Interviewer: The target is ClpS, the adapter protein of the ATP-dependent Clp protease, from Spirochaetota.

Its sequence, possibly a single domain, is: MSFGFSNDFSYSNEEEIEIQEPSLYNVIMHNDDYTTMEFVIFILKEVYNKSEDEAKEIMINIHTKGSGVAGTYIYDIAKTKLDQTNKLSEKNTYPLLCTIEELK

The starting minibinder, 85 residues long, is: MSELEREVRRLLRGMSPEQRRLLAQLIAYQDAFAAYTDDMDALDGNTRDMIEYAREKLGDERARPLEEVIEAYREAIREERRRRQ

A model of the two together, with the target as the first chain:
Amino acid sequence: MSFGFSNDFSYSNEEEIEIQEPSLYNVIMHNDDYTTMEFVIFILKEVYNKSEDEAKEIMINIHTKGSGVAGTYIYDIAKTKLDQTNKLSEKNTYPLLCTIEELK
Amino acid sequence: MSELEREVRRLLRGMSPEQRRLLAQLIAYQDAFAAYTDDMDALDGNTRDMIEYAREKLGDERARPLEEVIEAYREAIREERRRRQ
């Protein structure tokens, strides 16, 4: 599947460590009655690197289905994005709830 | 050996063990993500996330060679998918 760089990276390590396939995680945004649609779109574009159209689609899913997937990442990146989201939400006094769920 | 592979090898030789270990982890992530979805817009976003993460861990200067390899790898995935269509 890959271009073939994986073996080169393994040889480049001073320790020949087997690279394990990482688990992926979804960051889930949950609907509430107070967070504006404009703020959700802003977060999705700025923190989750979504296009305007992608952000609107996700925002609509959150509103209509109760939650939506903001993105899929390895745990450390998901946690970083969750923390960034929480910081911005607190700064703007929005109760936006986000959770991290392992992708199965 | 392609010109891209030569450039990647040059970048790898200039990296510290810490840089190479992080890059290996990020490339494994990129492979898992590419296997998860065929959406190239999602892969572009994933690449930006990887670069942001590398900068957070290493600082901008030390992350730069990782960014170049990550971008090269993304382009290789894009080219491979284009040929399959």

What is the site like?

Designer: The binder's second and third helices cover a largely nonpolar target patch of P22, L24, T72, Y73, I74, I77 and L103, alongside polar N49, D76 and K81. The target's N-terminal segment also lays F3, F5 and F9 against the binder. All structures and outcomes here are computed rather than measured, so real binding may differ.

Interviewer: Does Y73H, in the binder's fourth helix, make the association less stable?

Designer: No, it is predicted to become more stable. Histidine keeps the tyrosine's packing against target F3 and F5, reaches G4, and adds hydrogen bonds to the F3 and F5 backbone, which may steady that segment. This becomes the working design, the base for further edits.

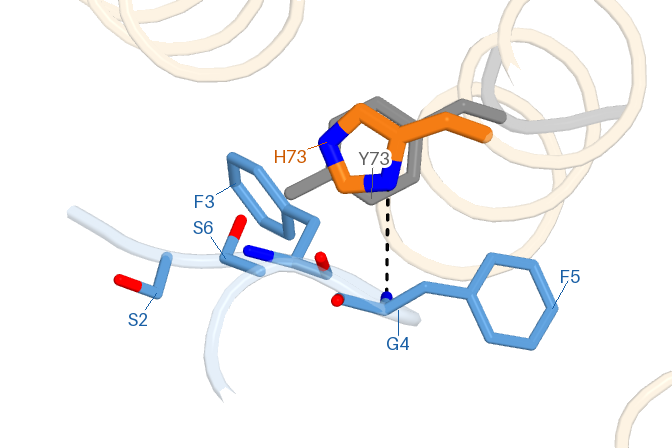
Y73H near target F3, G4 and F5, with the old side chain gray, the new one orange and target residues blue. These views use one predicted model apiece and draw its polar contacts as dashes; the text counts only contacts that most of the models share.

Interviewer: Rate V8D, in the first helix, as positive, negative or null for affinity.

Designer: Negative, most likely, by the prediction. Valine rests against target F5, while the aspartate variant cannot be placed reliably. A charge probably suits that nonpolar ring poorly, so valine stays.

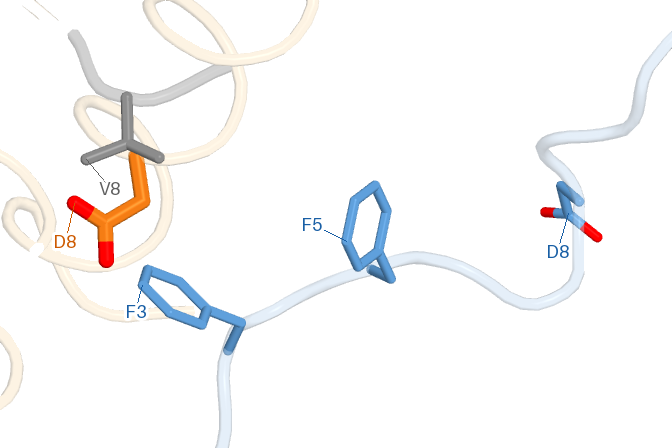
V8D beside target F3, F5 and D8.

Interviewer: Can a variant with Y29I, A32N and A34F, all in the second helix, out-bind the working design?

Designer: No, it is predicted to fall far short, with no dependable placement. Binder Y29 normally lies against target L24, Y73, I74 and I77, and binder A32 against target P22 and L24, while position 34 has no steady partner. Losing the tyrosine ring may matter, but the edits aren't separated.

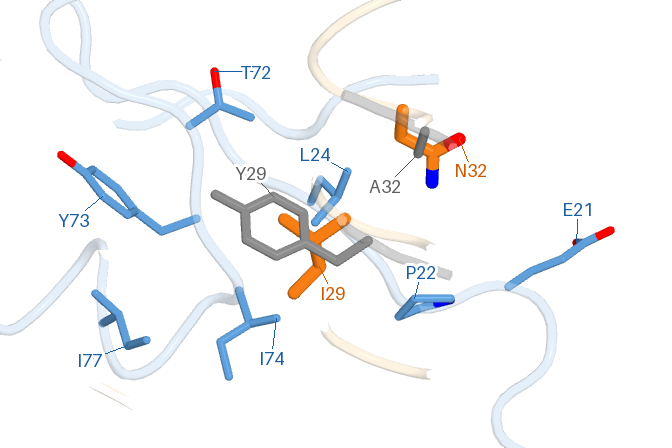
Y29I and A32N near target P22, L24, Y73, I74 and I77.

Interviewer: Does Y36F, further along that helix, destabilize the association?

Designer: No, modelled stability rises, and the edit is kept. Phenylalanine meets the same target L24, T72 and L103, so the hydroxyl seems dispensable. The binder also shifts: its E5 gains a hydrogen bond to target S6, while its L23 and I27 leave target F9. The gain may therefore arise elsewhere.

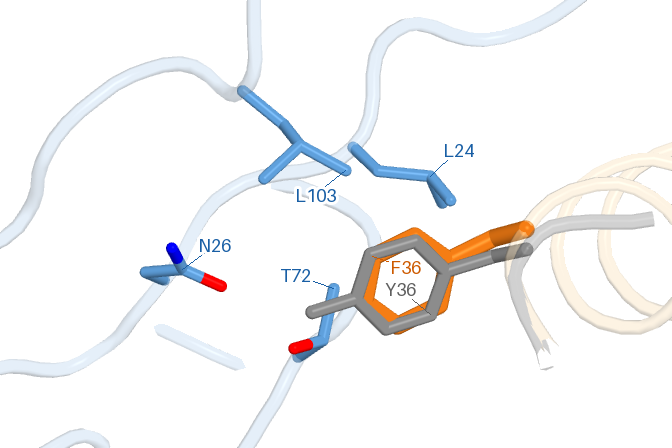
Y36F beside target L24, T72 and L103.

Interviewer: How do you rate Y53A, in the third helix?

Designer: Strongly negative for predicted affinity. The tyrosine hydrogen-bonds to target D76 and lies against D76 and I77. Alanine has neither the reach nor the hydroxyl, and no convincing complex emerges. This lone edit suggests that binder Y53 is an anchor.

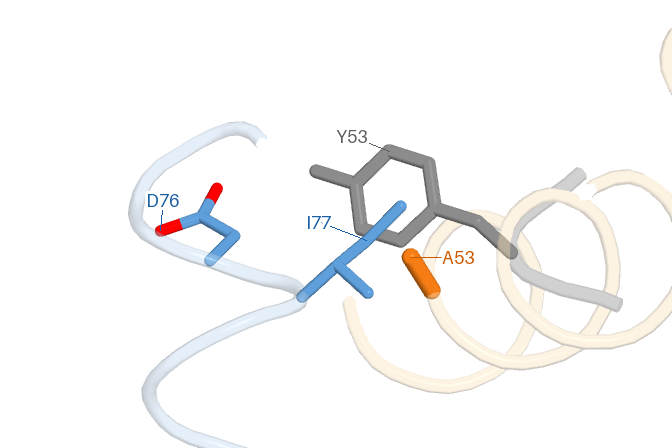
Y53A beside target D76 and I77.

Interviewer: Can V8A, R9L, Y29R and D49N together out-bind the working design?

Designer: No, computed binding is far worse, and the binder's position becomes uncertain. The edits disturb packing on target F9, remove the charges that pair with target D8 and K81, and replace the ring at binder position 29 with a charged chain. Any of these could contribute.

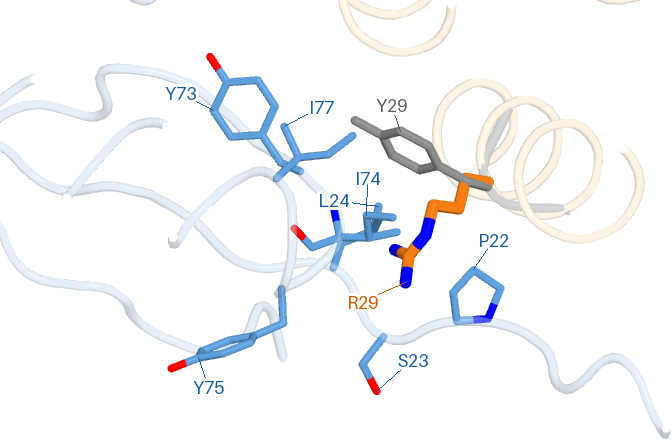
Y29R laid onto the earlier design's pose, near target L24, Y73, I74 and I77.

Interviewer: Do A24G, R48T and Y53K make the association less stable?

Designer: Yes, much less in the prediction, which finds no clear arrangement. Binder A24 only grazes target I19, and binder R48 hydrogen-bonds to the backbone of target N49. Lysine might pair with target D76, yet in this combination it doesn't make up for the tyrosine. Glycine may also loosen the second helix.

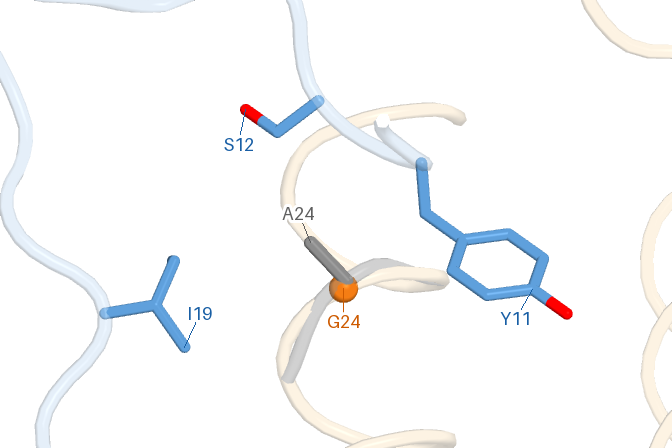
A24G laid onto the earlier design's pose, near target Y11, S12 and I19.

Interviewer: Positive, negative or null for R20H, A24T, Y29Q and R48H?

Designer: Most likely very negative for computed affinity, with the docking unresolved. Binder R20 ordinarily touches target S12 and N13, and histidine may be too short to replace either arginine. Polar glutamine also seems a poor substitute for the ring at 29, though the blame can't be divided.

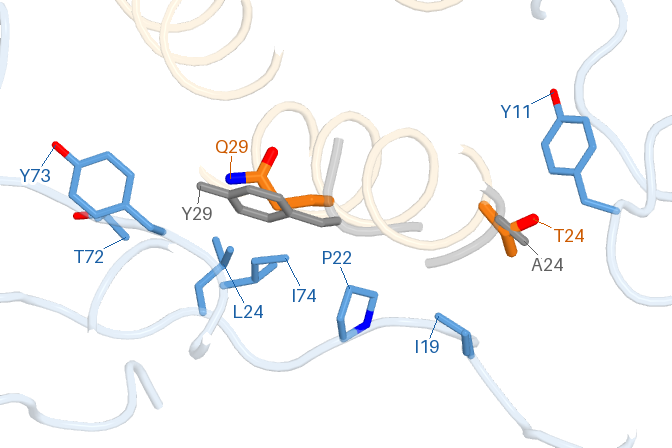
Y29Q and A24T near target I19, L24, Y73 and I74.

Interviewer: Can the L11F, Y29R, E61D and E80F variant beat the working design?

Designer: No, it is expected to bind far worse, and it has no trustworthy orientation. Binder L11 and E61 make no steady target contact, while binder E80 touches target F3. Position 29 is again a suspect, though not isolated.

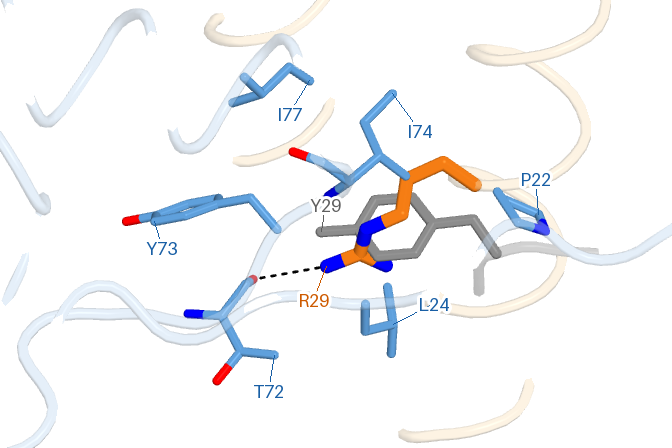
Y29R beside target L24, Y73, I74 and I77.

Interviewer: Does Y29I alone make the association less stable?

Designer: Yes, far less, as modelled. This edit is enough to leave the binder without a reliable seat. Being hydrophobic is apparently insufficient: short, branched isoleucine probably cannot span target L24, Y73, I74 and I77 as a broad ring does. Tyrosine stays.

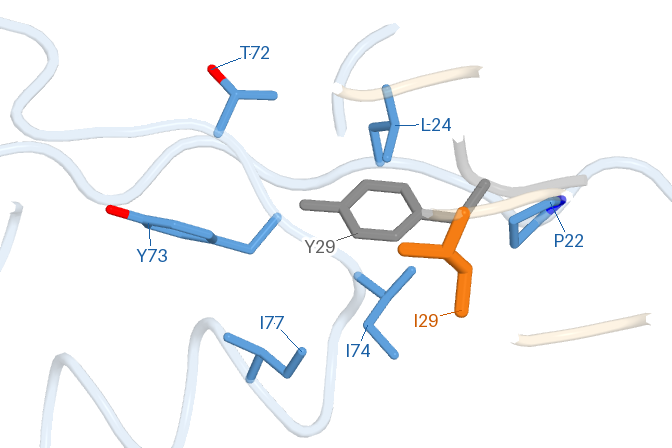
Y29I beside target L24, Y73, I74 and I77.

Interviewer: Rate R21L, A24F and Q25I, in the second helix.

Designer: Heavily negative for predicted affinity, with no well-defined complex. Leucine gives up binder R21's salt bridge to target E14. Binder A24 and Q25 only brush target I19, and a bulky ring at 24 might crowd it. Neither explanation is tested alone.

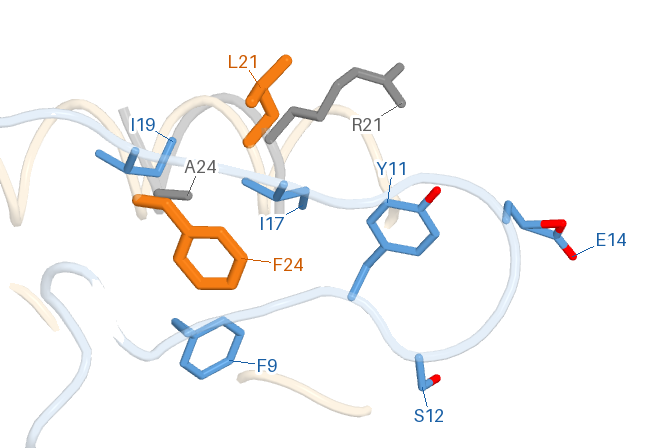
A24F and R21L near target E14, I17 and I19.

Interviewer: Can L12I, F36R and R48I out-bind the working design?

Designer: Yes, they are predicted to, and all are carried forward. The local contacts don't explain it. Binder position 12 trades target F9 and Y11 for a faint touch on S12, position 36 keeps only target L103, and position 48 swaps its hydrogen bond to target N49 for packing. Gains elsewhere may compensate: binder Y29 hydrogen-bonds to the target's T72 backbone, and binder V8 regains target F5.

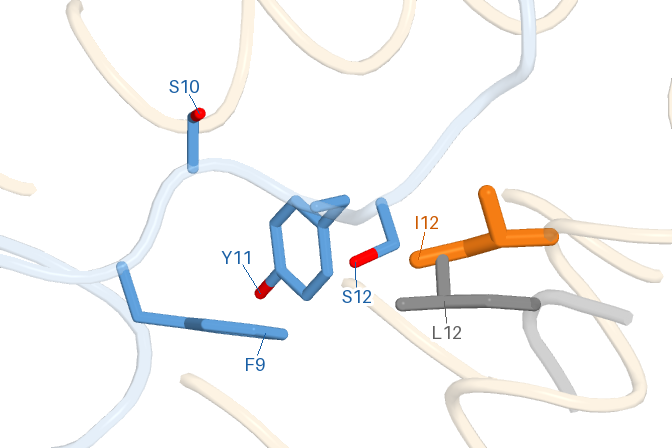
L12I near target F9, Y11 and S12.

Interviewer: Do P17E, R20A and Q25F, in the second helix, weaken the association?

Designer: No, it strengthens in the model, so all join the working design. Binder P17 and R20 had only marginal contacts to lose. Where glutamine had no steady partner, phenylalanine reaches target P22 and I74, plausibly extending the nonpolar interface, though it can't take sole credit. Binder Y53 also gains target I74, while binder Y29 loses its recent hydrogen bond.

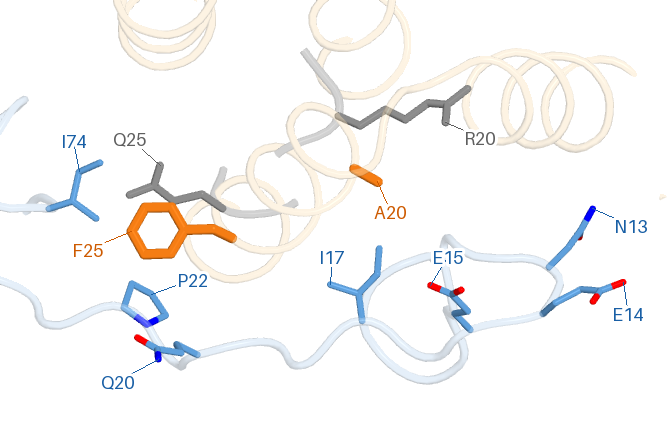
R20A and Q25F near target E15, I17, P22 and I74.

Interviewer: What is your rating for D49R, A72I and E80D?

Designer: Sharply negative for expected affinity, with no credible docking. Binder D49 forms a salt bridge with target K81, so arginine would bring like charges together. That is a plausible cause, but enlarging binder A72 against target F5 could also hurt. Binder E80 has no steady contact here.

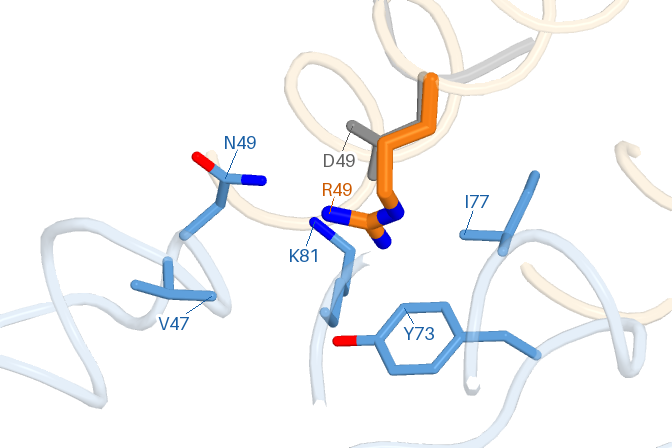
D49R laid onto the earlier design's pose, near target N49, I77 and K81.

Interviewer: Can the I12W variant out-bind the working design?

Designer: No, the prediction is roughly a tie. Both side chains lie against target F9 and Y11. The tryptophan variant adds a backbone hydrogen bond to Y11, and binder V8 moves from target F5 to F9. The extra bulk and bond bring no evident benefit, so isoleucine stays.

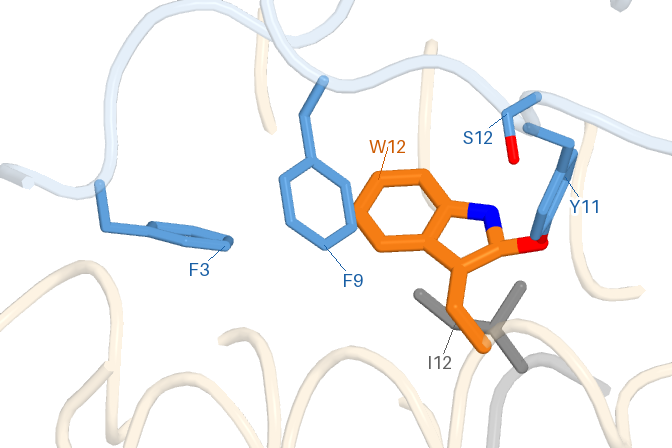
I12W beside target F9 and Y11.

Interviewer: Do S16E, G45H, V69R and H73V make the association less stable?

Designer: No, computed stability improves, and all are kept. Binder H45 rests against target N49, which glycine hardly reached, and loop position 16 still has no steady partner. Binder positions 69 and 73 let go of target F5, and the complex rearranges: binder V8 meets target I19, and binder R9 hydrogen-bonds to the backbone of target E14 and I17. This new grip may outweigh the old one, though no single edit can be credited.

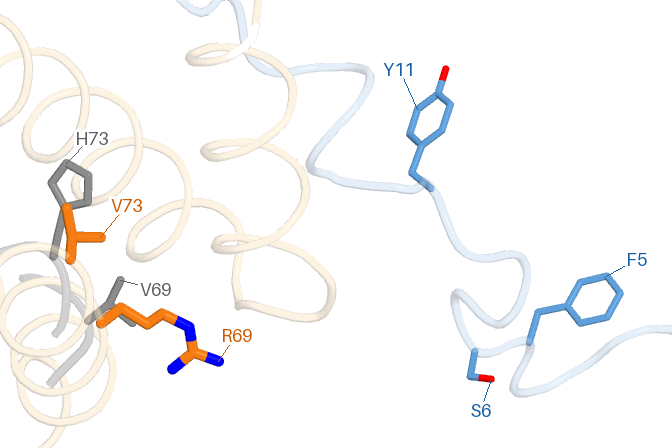
H73V and V69R with target F5, S6 and Y11.

Interviewer: Rate I12L, A20R, R36Y and H45G.

Designer: Very negative for predicted affinity, although each restores a starting residue. Binder Y36 adds contact with target L103, but position 12 loses target E14 and position 45 nearly loses target N49. The binder shifts, and its R9 loses both the backbone hydrogen bonding and target I19, which may explain the drop.

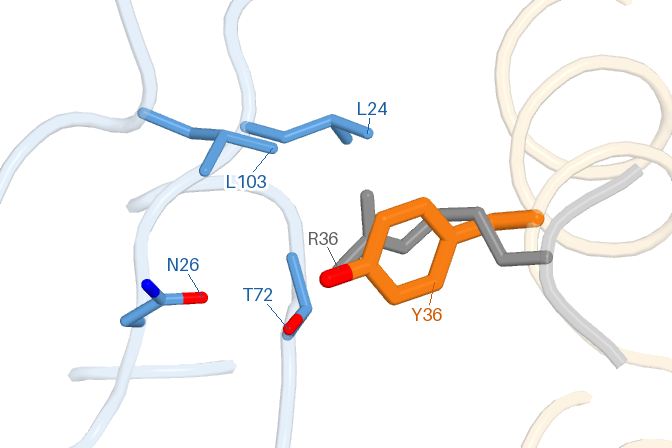
R36Y near target L24, T72 and L103.

Interviewer: Which design comes out best overall?

Designer: The working design that gained S16E, G45H, V69R and H73V. It is predicted to bind far better than the start, with a confidently modelled interface.

Its sequence is: MSELEREVRRLIRGMEEEQARLLAFLIAYQDAFAARTDDMDALDHNTIDMIEYAREKLGDERARPLEERIEAVREAIREERRRRQ

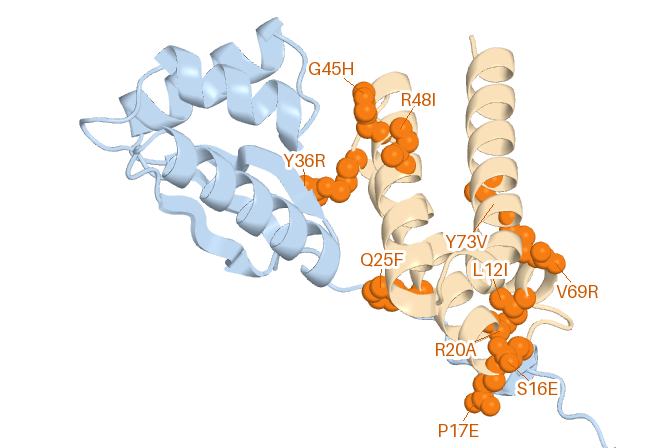
The final complex, target pale blue and binder pale orange, with side chains that differ from the start as orange spheres.

Interviewer: What does this target want from a binder?

Designer: The predictions favor tyrosine at binder position 29, spanning target L24, Y73, I74 and I77, and at 53, covering target I74 and hydrogen-bonding to D76. Single edits support both.

With less certainty, since the evidence comes from combined edits, they favor an acid at binder 49 facing target K81, an aromatic ring at 25 over target P22 and I74, and histidine at 45 against target N49. In the final arrangement, the binder's nonpolar V8 and I12 and basic R9 and R13 hold the target stretch from E14 to I19, with R13 forming a salt bridge to target E14. Binder positions 36 and 73 accept quite different side chains, depending on context.

The predictions argue against aspartate at binder position 8, probably against a positive charge at 49, and most clearly against giving up the ring at 29 or 53.